Swapping residues in a nanobody against a DUF11 protein

The target was a DUF11 domain-containing protein from Bacilli, possibly a single domain of it. Its site was a lysine-rich stretch of strands and neighbouring loops, mixed with acidic and hydrophobic residues.

Target sequence: KPEAIITPEYKNGKIKAEKTVNNPAPKLGEEVEYRITFRNVVEHGKLAKVKIKDELPNSLEFVEGSERAEGDNPKPLHVKVKNGIVLAEYPEITDTKERSIIFKAKV

Starting nanobody sequence: QVQLVESGGGLVQAGGSLRLSCAASGRTVSDLVTGWFRQAPGKEREFVAAIGSGDGGTYYADSVKGRFTISRDNAKNTVYLQMNSLKPEDTAVYYCAADSEGLWDADDPSEYQYWGQGTQVTVSS

Computed backbone of the complex, before any changes:
């Protein structure tokens, strides 16, 4: 199962994150949707940058154009998928609101 | 090939404002992460601000937060840096930089593929 690495750069906050999938047992040829959700859990804390990297296993094929972000500002600087690797970077986050990176893959 | 051309630099009194432009050609600017960097004589190049691709977020160096605003106009294929409340320490050559491939750290100049020639900003007392 793909592992997401989430790296906040500063320490006045604390991150809580999870990765979920809408169908854990897809049949060959089915699309599944992954969601990486995170938030700062320290009121008045700060995450100076949040970097997200998620590598898809070779058995999954990324669905081009499916990548997106959900949540309040700030939006991520980028959400890109290249060679089976999902990359995203968020600027400074000073609230405790939830934000997500979403993408689809095919079995 | 992406080309970046900065404009809008000049001489301004402290407390004043300038708006820098970075006109892109060769690629749609919404497909790029665009950053502004600056370099004063005898100093290392310093990150100023970045704007992301697509619906992109913005990121600012602590020294310019609240005074500078980065924005994008997709119709003109141009990224702007609005600089308000300028200080003499903002004096520098300002460079526009862009990346199309995906970067790990938007404030690291080594991760940007394309660079403009720079525009001089001088803030007098």
């Amino acid at each position: 199962k793909p592992e997401a690495i989430i790296t906040p750069e500063y320490k006045n906050g604390k991150i809580k994150a999870e990765k979920t999938v809408n169908n854990p047992a897809p049949k060959l040829g089915e699309e599944v949707e992954y969601r990486i959700t995170f938030r700062n859990v320290v009121e008045h804390g700060k995450l100076a940058k949040v970097k997200i990297k998620d590598e898809l296993p070779n058995s999954l094929e990324f669905v081009e154009g499916s990548e997106r972000a959900e949540g309040d500002n700030p939006k991520p600087l980028h959400v890109k998928v290249k060679n089976g690797i999902v990359l995203a970077e968020y600027p400074e986050i000073t609230d405790t609101k939830e934000r997500s990176i979403i993408f689809k893959a095919k079995v | 090939q992406v080309q970046l051309v900065e404009s809008g630099g000049g001489l301004v009194q402290a407390g004043g404002s300038l708006r820098l432009s970075c006109a892109a050609s060769g690629r749609t600017v919404s497909d790029l992460v665009t950053g502004w960097f600056r370099q004063a004589p005898g100093k290392e190049r310093e990150f100023v601000a970045a704007i992301g691709s697509g619906d992109g977020g913005t990121y600012y160096a602590d020294s310019v937060k609240g005074r500078f605003t980065i924005s994008r106009d997709n119709a003109k294929n141009t990224v702007y840096l609005q600089m308000n409340s300028l200080k003499p320490e903002d004096t520098a050559v300002y460079y526009c930089a862009a990346d199309s491939e995906g970067l790990w750290d938007a404030d690291d100049p080594s991760e940007y593929q394309y660079w403009g020639q720079g525009t001089q900003v001088t803030v007098s007392s």

All structures and outcomes here were computed predictions, untested by experiment. Numbering runs sequentially along each chain, without an antibody scheme. Each set of swaps was made in the working design, meaning the best binder so far. The starting nanobody had no reliable placement on the target.

1. A50V+L103V strengthened predicted binding and became the working design. The binder now had a defined position, with Val50 in CDR2 against target Leu77 and the backbone of Val103 in CDR3 hydrogen-bonded to target His78. Valine may have reached Leu77 better than alanine, but neither swap was tested alone.

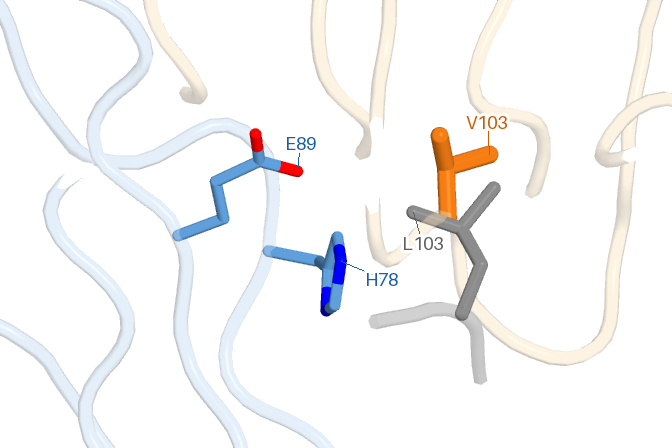
L103V is shown with the old side chain gray, the new one orange, and target His78 and Glu89 blue. Dashes in these pictures mark polar contacts in a single prediction; the text counts only contacts that most of the models share.

2. W104R+D107E was expected to bind more weakly and was dropped. Binder Trp104 had rested against target Lys51 and Leu87, whereas arginine contacted target Glu89 and brought a positive charge near Lys51, probably unfavorably. Binder Glu107 lost aspartate's salt bridge to target Lys49, and binder Asp105 switched from Lys51 to Lys49.

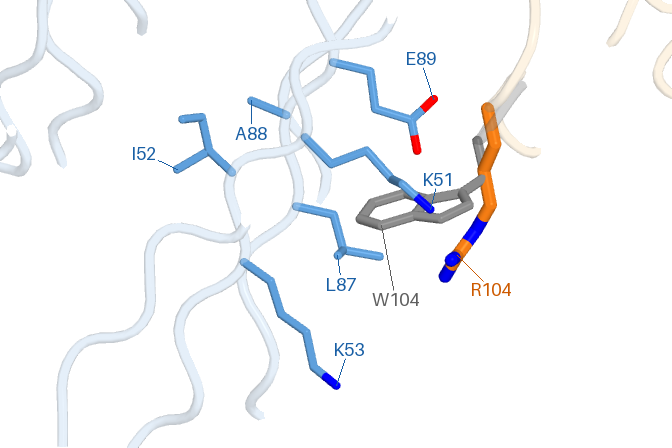
W104R is shown beside target Lys51, Leu87 and Glu89.

3. With Y59V+S100T, modelled binding deteriorated sharply, and the working design stood. Binder Tyr59 had lain against target Pro74, Leu77, Tyr90, Pro91 and Glu92, while binder Ser100 hydrogen-bonded through its backbone to target Lys80. No credible complex remained, perhaps because valine could not cover the ring's broad footprint.

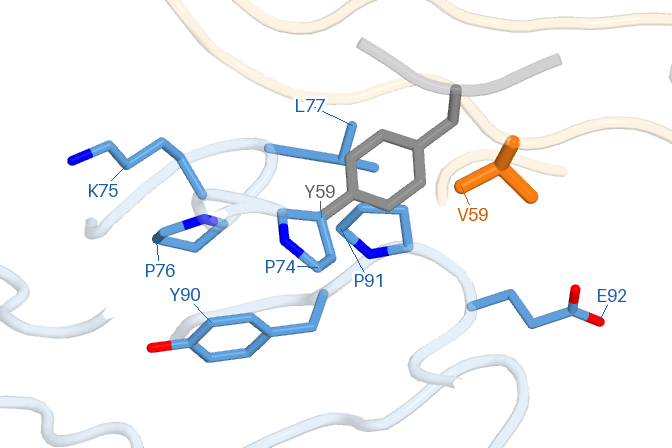
Y59V is shown among target Pro74, Leu77 and Pro91.

4. G52L+G57Y+V103I+D105H: predicted binding fell far below the working design's, and the swaps were discarded. Binder Gly57 had hydrogen-bonded backbone to backbone with target Lys75 and Pro76, and binder Asp105 had paired with target Lys51. Crowding at the glycines or the lost charge could explain why the binder no longer settled.

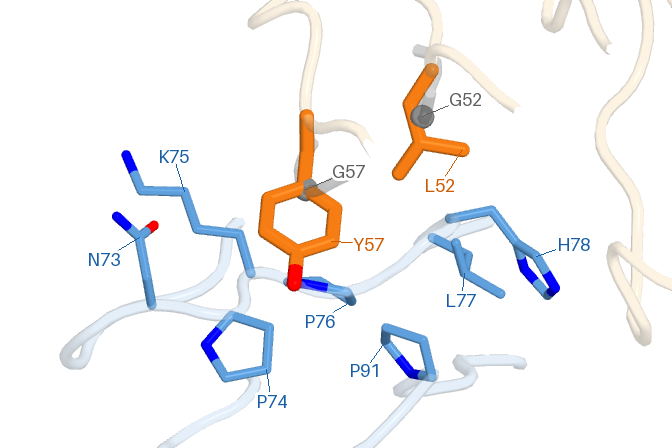
G57Y+G52L is shown near target Lys75, Pro76 and Leu77.

5. When G57S+Y59P+W104Y+D107F went in, computed affinity fell steeply, and the design was rejected with its position unresolved. Proline removed the binder's Tyr59 ring and may have distorted its backbone, while phenylalanine could not replace the salt bridge from binder Asp107 to target Lys49.

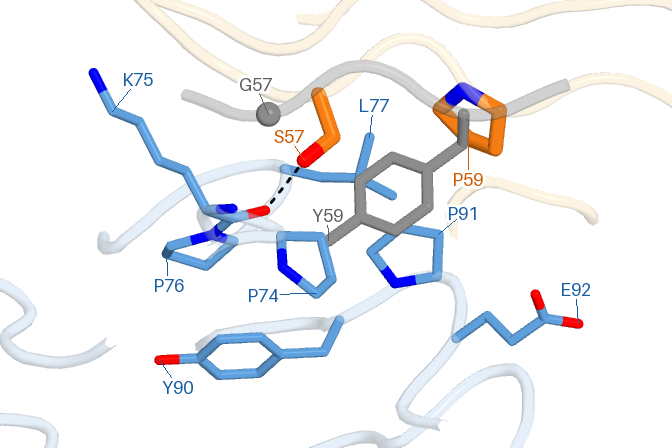
Y59P+G57S is shown with target Pro74, Lys75 and Pro91.

6. For G102L+W104L+D105H+A106W, expected binding was weaker, so nothing was kept. Binder Trp106 gained contact with target Lys49, Leu77 and Pro91, and binder Leu104 still met target Lys51 and Leu87. However, binder His105 lacked the salt bridge to Lys51, and binder Gly57 and Tyr59 lost their hydrogen bonds to target Lys75. These losses apparently outweighed the gains.

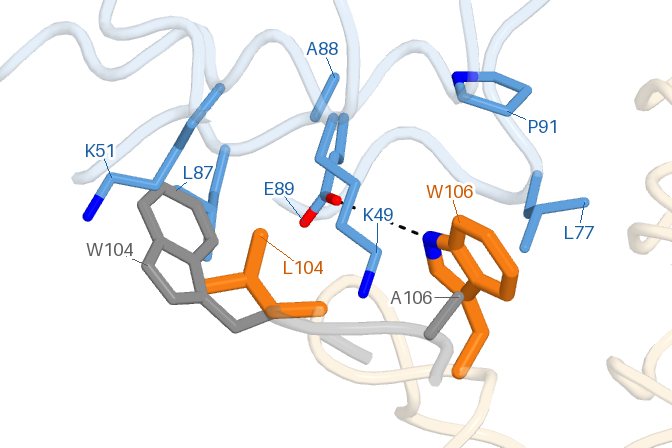
W104L+A106W is shown beside target Lys49, Leu87 and Glu89.

7. G56D+G57P greatly weakened predicted binding and was set aside, having given no dependable placement. Both binder glycines had lain beside target Lys75 and Pro76. Proline has no amide hydrogen and restricts the backbone, which plausibly spoiled the pairing there.

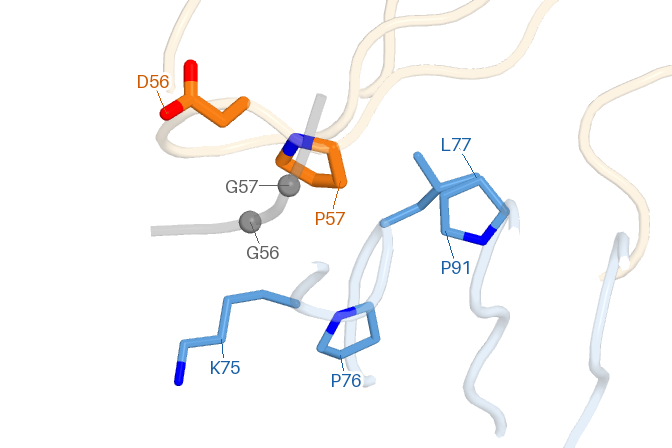
G57P+G56D is shown near target Lys75 and Pro76.

8. G57Y+Y59R was expected to bind much more weakly and was dropped. It changed both binder residues that had hydrogen-bonded to the backbone of target Lys75. With no trustworthy complex to inspect, the damage could not be assigned to either swap.

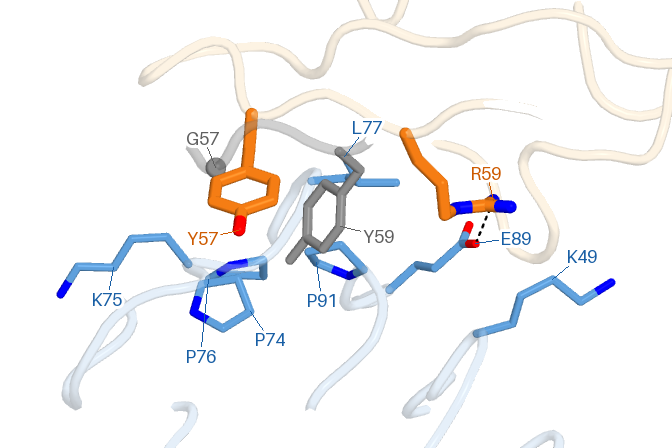
Y59R+G57Y is shown among target Lys49, Lys75 and Glu89.

9. With G52A+G57H, modelled binding deteriorated greatly, and the working design stood. Binder Gly52 had grazed target Leu77, next to where binder Gly57 paired with the target's loop. The variant found no clear position, suggesting little room for side chains at one or both glycines.

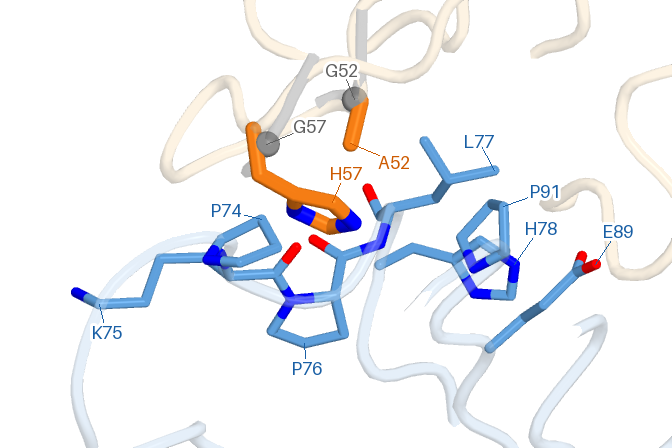
G57H+G52A is overlaid on the earlier design's pose, near target Lys75, Pro76 and Leu77.

10. V50F+S53M: predicted binding dropped far below the working design's, and neither swap was kept. Binder Val50 had leaned on target Leu77, whose backbone hydrogen-bonded to that of binder Ser53. Larger side chains may have crowded this leucine, though the resulting complex was too uncertain to show it.

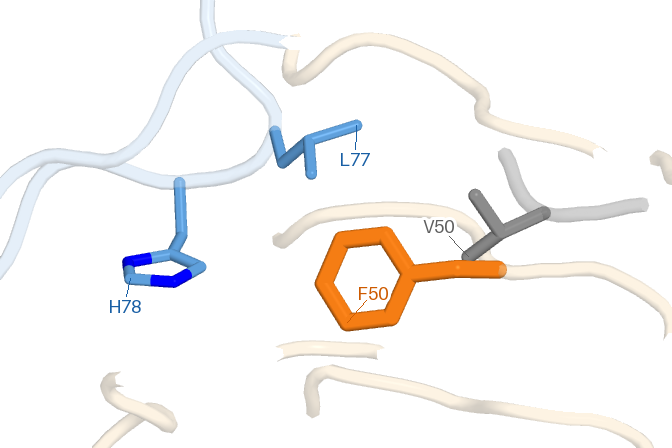
V50F is shown beside target Leu77 and His78.

11. When V103L+W104F went in, computed affinity fell, and the design was rejected. Binder Leu103 kept the backbone hydrogen bond to target His78, and binder Phe104 lay against target Lys53 and Leu87. Elsewhere, binder Gly57 lost its bond to target Pro76, and binder Tyr59 let go of target Pro74 and Lys75. The cost may therefore have arisen in CDR2.

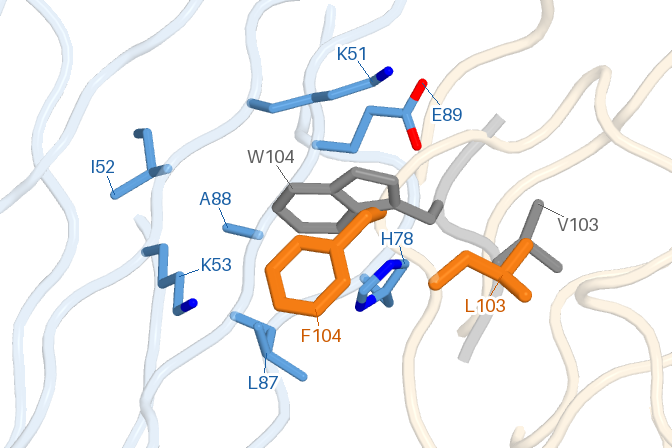
W104F+V103L is shown with target Lys53, His78 and Leu87.

12. For G52N+G56P+G57L+Y59R, expected binding was far weaker, so the working design stayed. The binder's glycines had let CDR2 lie close along target Lys75 to Leu77. Bulkier, stiffer replacements probably hindered that approach, and no convincing arrangement emerged.

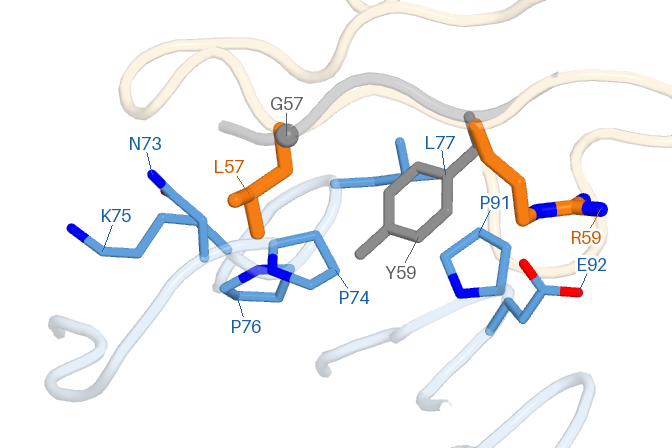
Y59R+G57L is overlaid on the earlier design's pose, near target Lys75, Leu77 and Pro91.

13. D55G+G57W severely weakened predicted binding and was discarded. It removed the salt bridge from binder Asp55 to target Lys75 and put a large ring where the backbones had met. Either change could explain why the binder could no longer be placed.

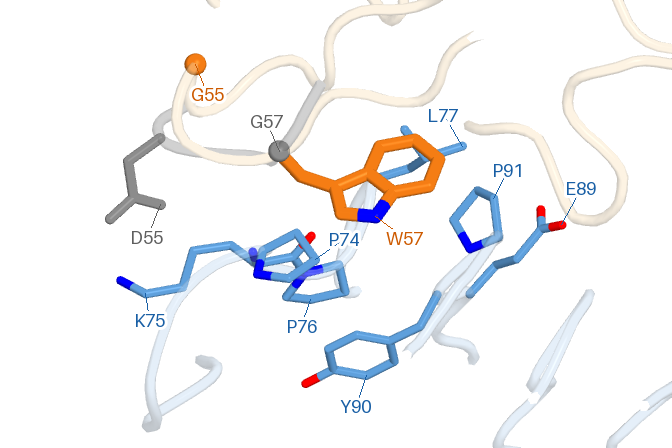
G57W+D55G is overlaid on the earlier design's pose, beside target Lys75 and Pro76.

14. Y59Q+D105N was expected to bind far more weakly and was dropped, with no well-defined complex. Glutamine lacked the ring that binder Tyr59 had set against the target's loops. Neutralizing binder Asp105 removed a possible repulsion from target Glu89, but sacrificed the salt bridge to target Lys51.

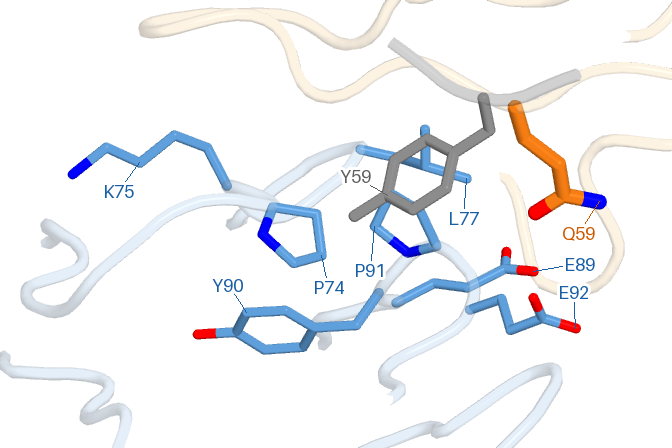
Y59Q is shown among target Pro74, Leu77 and Pro91.

15. With S53E+Y59R, modelled binding improved greatly, giving a new working design. Binder Glu53 kept the backbone pairing with target Leu77 and added a salt bridge to target Lys80. Binder Arg59 formed a salt bridge with target Glu89, hydrogen-bonded to the backbone of target Tyr90, and lay along target Pro91 and Lys49 despite the lysine's like charge. Binder Asp62 also gained a salt bridge to target Lys11. Charge pairing probably drove the gain, though neither swap was isolated. Y59R had failed in designs 8 and 12, but those lacked both binder Gly57 and Glu53.

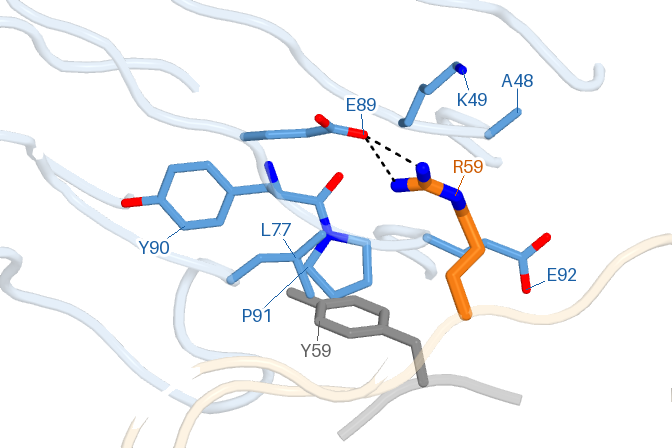
Y59R is shown beside target Lys49, Glu89, Tyr90 and Pro91.

16. D55E+E101S+V103L+W104Y: predicted binding improved over the working design, and all were carried forward. Binder Tyr104 rested on target Lys53 and Leu87, where tryptophan had covered target Lys51, Ile52 and Lys53. Binder Leu103 held target His78 as valine had. The binder's Glu55 and Ser101 made only glancing contact, and its Arg59 lost the bond to target Tyr90. These contacts did not clearly explain the gain.

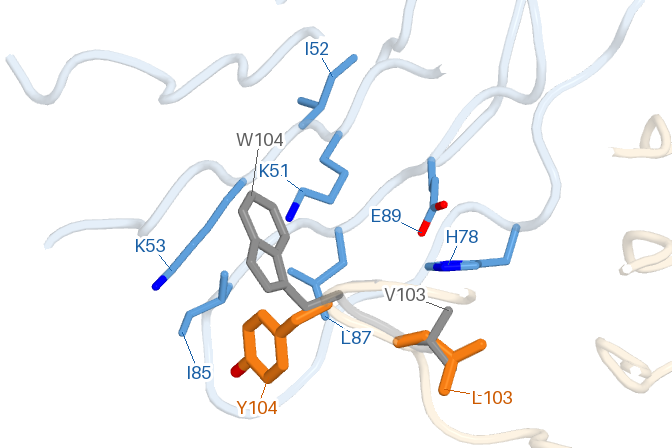
W104Y+V103L is shown with target Lys53, His78 and Leu87.

17. When R59Y+L103P went in, computed affinity plunged, and the design was rejected with no reliable placement. Tyrosine gave up the salt bridge from binder Arg59 to target Glu89. Proline may also have disturbed the binder backbone where Leu103 had bonded to target His78.

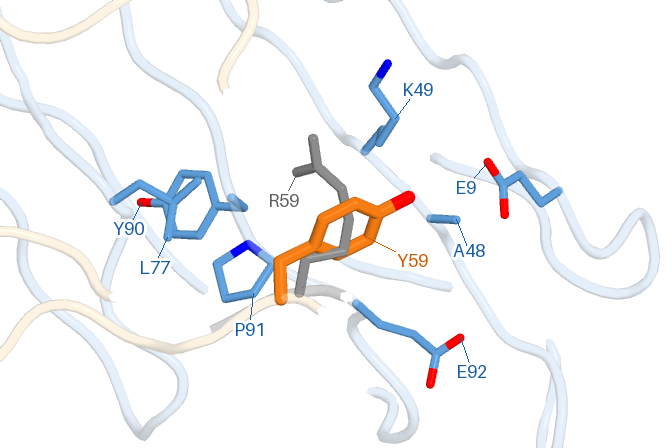
R59Y is shown near target Lys49, Leu77 and Pro91.

18. For G57T+L103G, expected binding was much weaker, so the working design stood. Binder Thr57 touched target Lys75, Leu77 and Pro91, but its hydrogen bond to Lys75 no longer joined backbone to backbone. Binder Gly103 kept the bond to target His78 without leucine's side-chain contact, and binder Gly102 lost its bond to target Lys82. A looser CDR3 may have contributed.

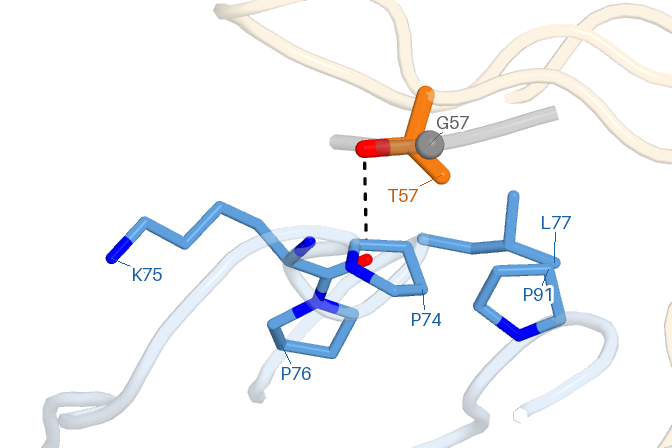
G57T is shown beside target Lys75, Leu77 and Pro91.

19. G57S+R59Y+G102E+D107S greatly weakened predicted binding and was discarded. The binder lost the salt bridges from its Arg59 to target Glu89 and from its Asp107 to target Lys49, where serine offered only a hydrogen bond. Binder Ser57 and Glu102 still reached target Lys75 and Lys82, respectively, but without bonding through their own backbones. These substitute contacts were presumably poorer.

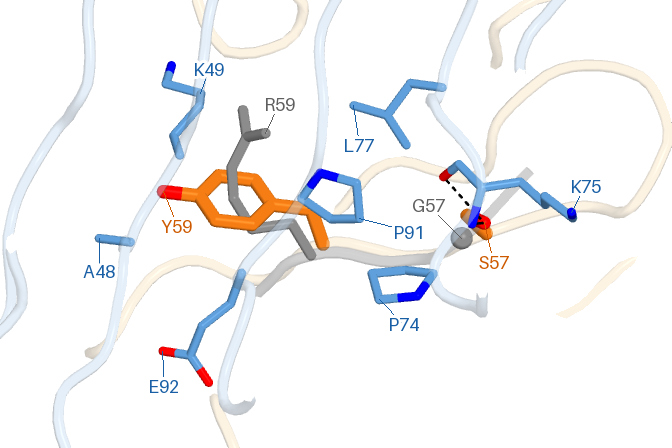
R59Y+G57S is shown among target Lys49, Lys75 and Pro91.

Design 16 was the best overall, with far better predicted binding than the start and a confidently modelled interface. It carried A50V+S53E+D55E+Y59R+E101S+W104Y, position 103 having returned to leucine.

Final sequence: QVQLVESGGGLVQAGGSLRLSCAASGRTVSDLVTGWFRQAPGKEREFVAVIGEGEGGTRYADSVKGRFTISRDNAKNTVYLQMNSLKPEDTAVYYCAADSSGLYDADDPSEYQYWGQGTQVTVSS

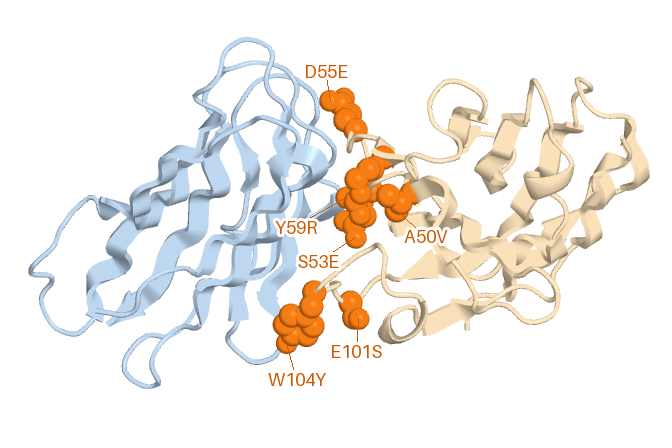
The final complex is shown with the target pale blue, the binder pale orange and side chains that differ from the start as orange spheres.

The predictions favored a CDR2 that paired backbones with the target, through binder Gly57 at target Lys75 and binder Glu53 at target Leu77, with a modest hydrophobic side chain, binder Val50, against that leucine. They also favored matched charges: the binder's Glu53, Asp62, Asp105 and Asp107 met target lysines, while its Arg59 and Lys65 met target Glu89 and Glu92. In CDR3, they favored leucine or valine at 103 against target His78, and tyrosine or tryptophan at 104 near target Lys53 and Leu87.

The predictions argued against replacing binder Gly57, enlarging the nearby glycines, adding proline at the interface or neutralizing the CDR3 aspartates. Because every swap came with others, these preferences describe combinations more surely than single residues.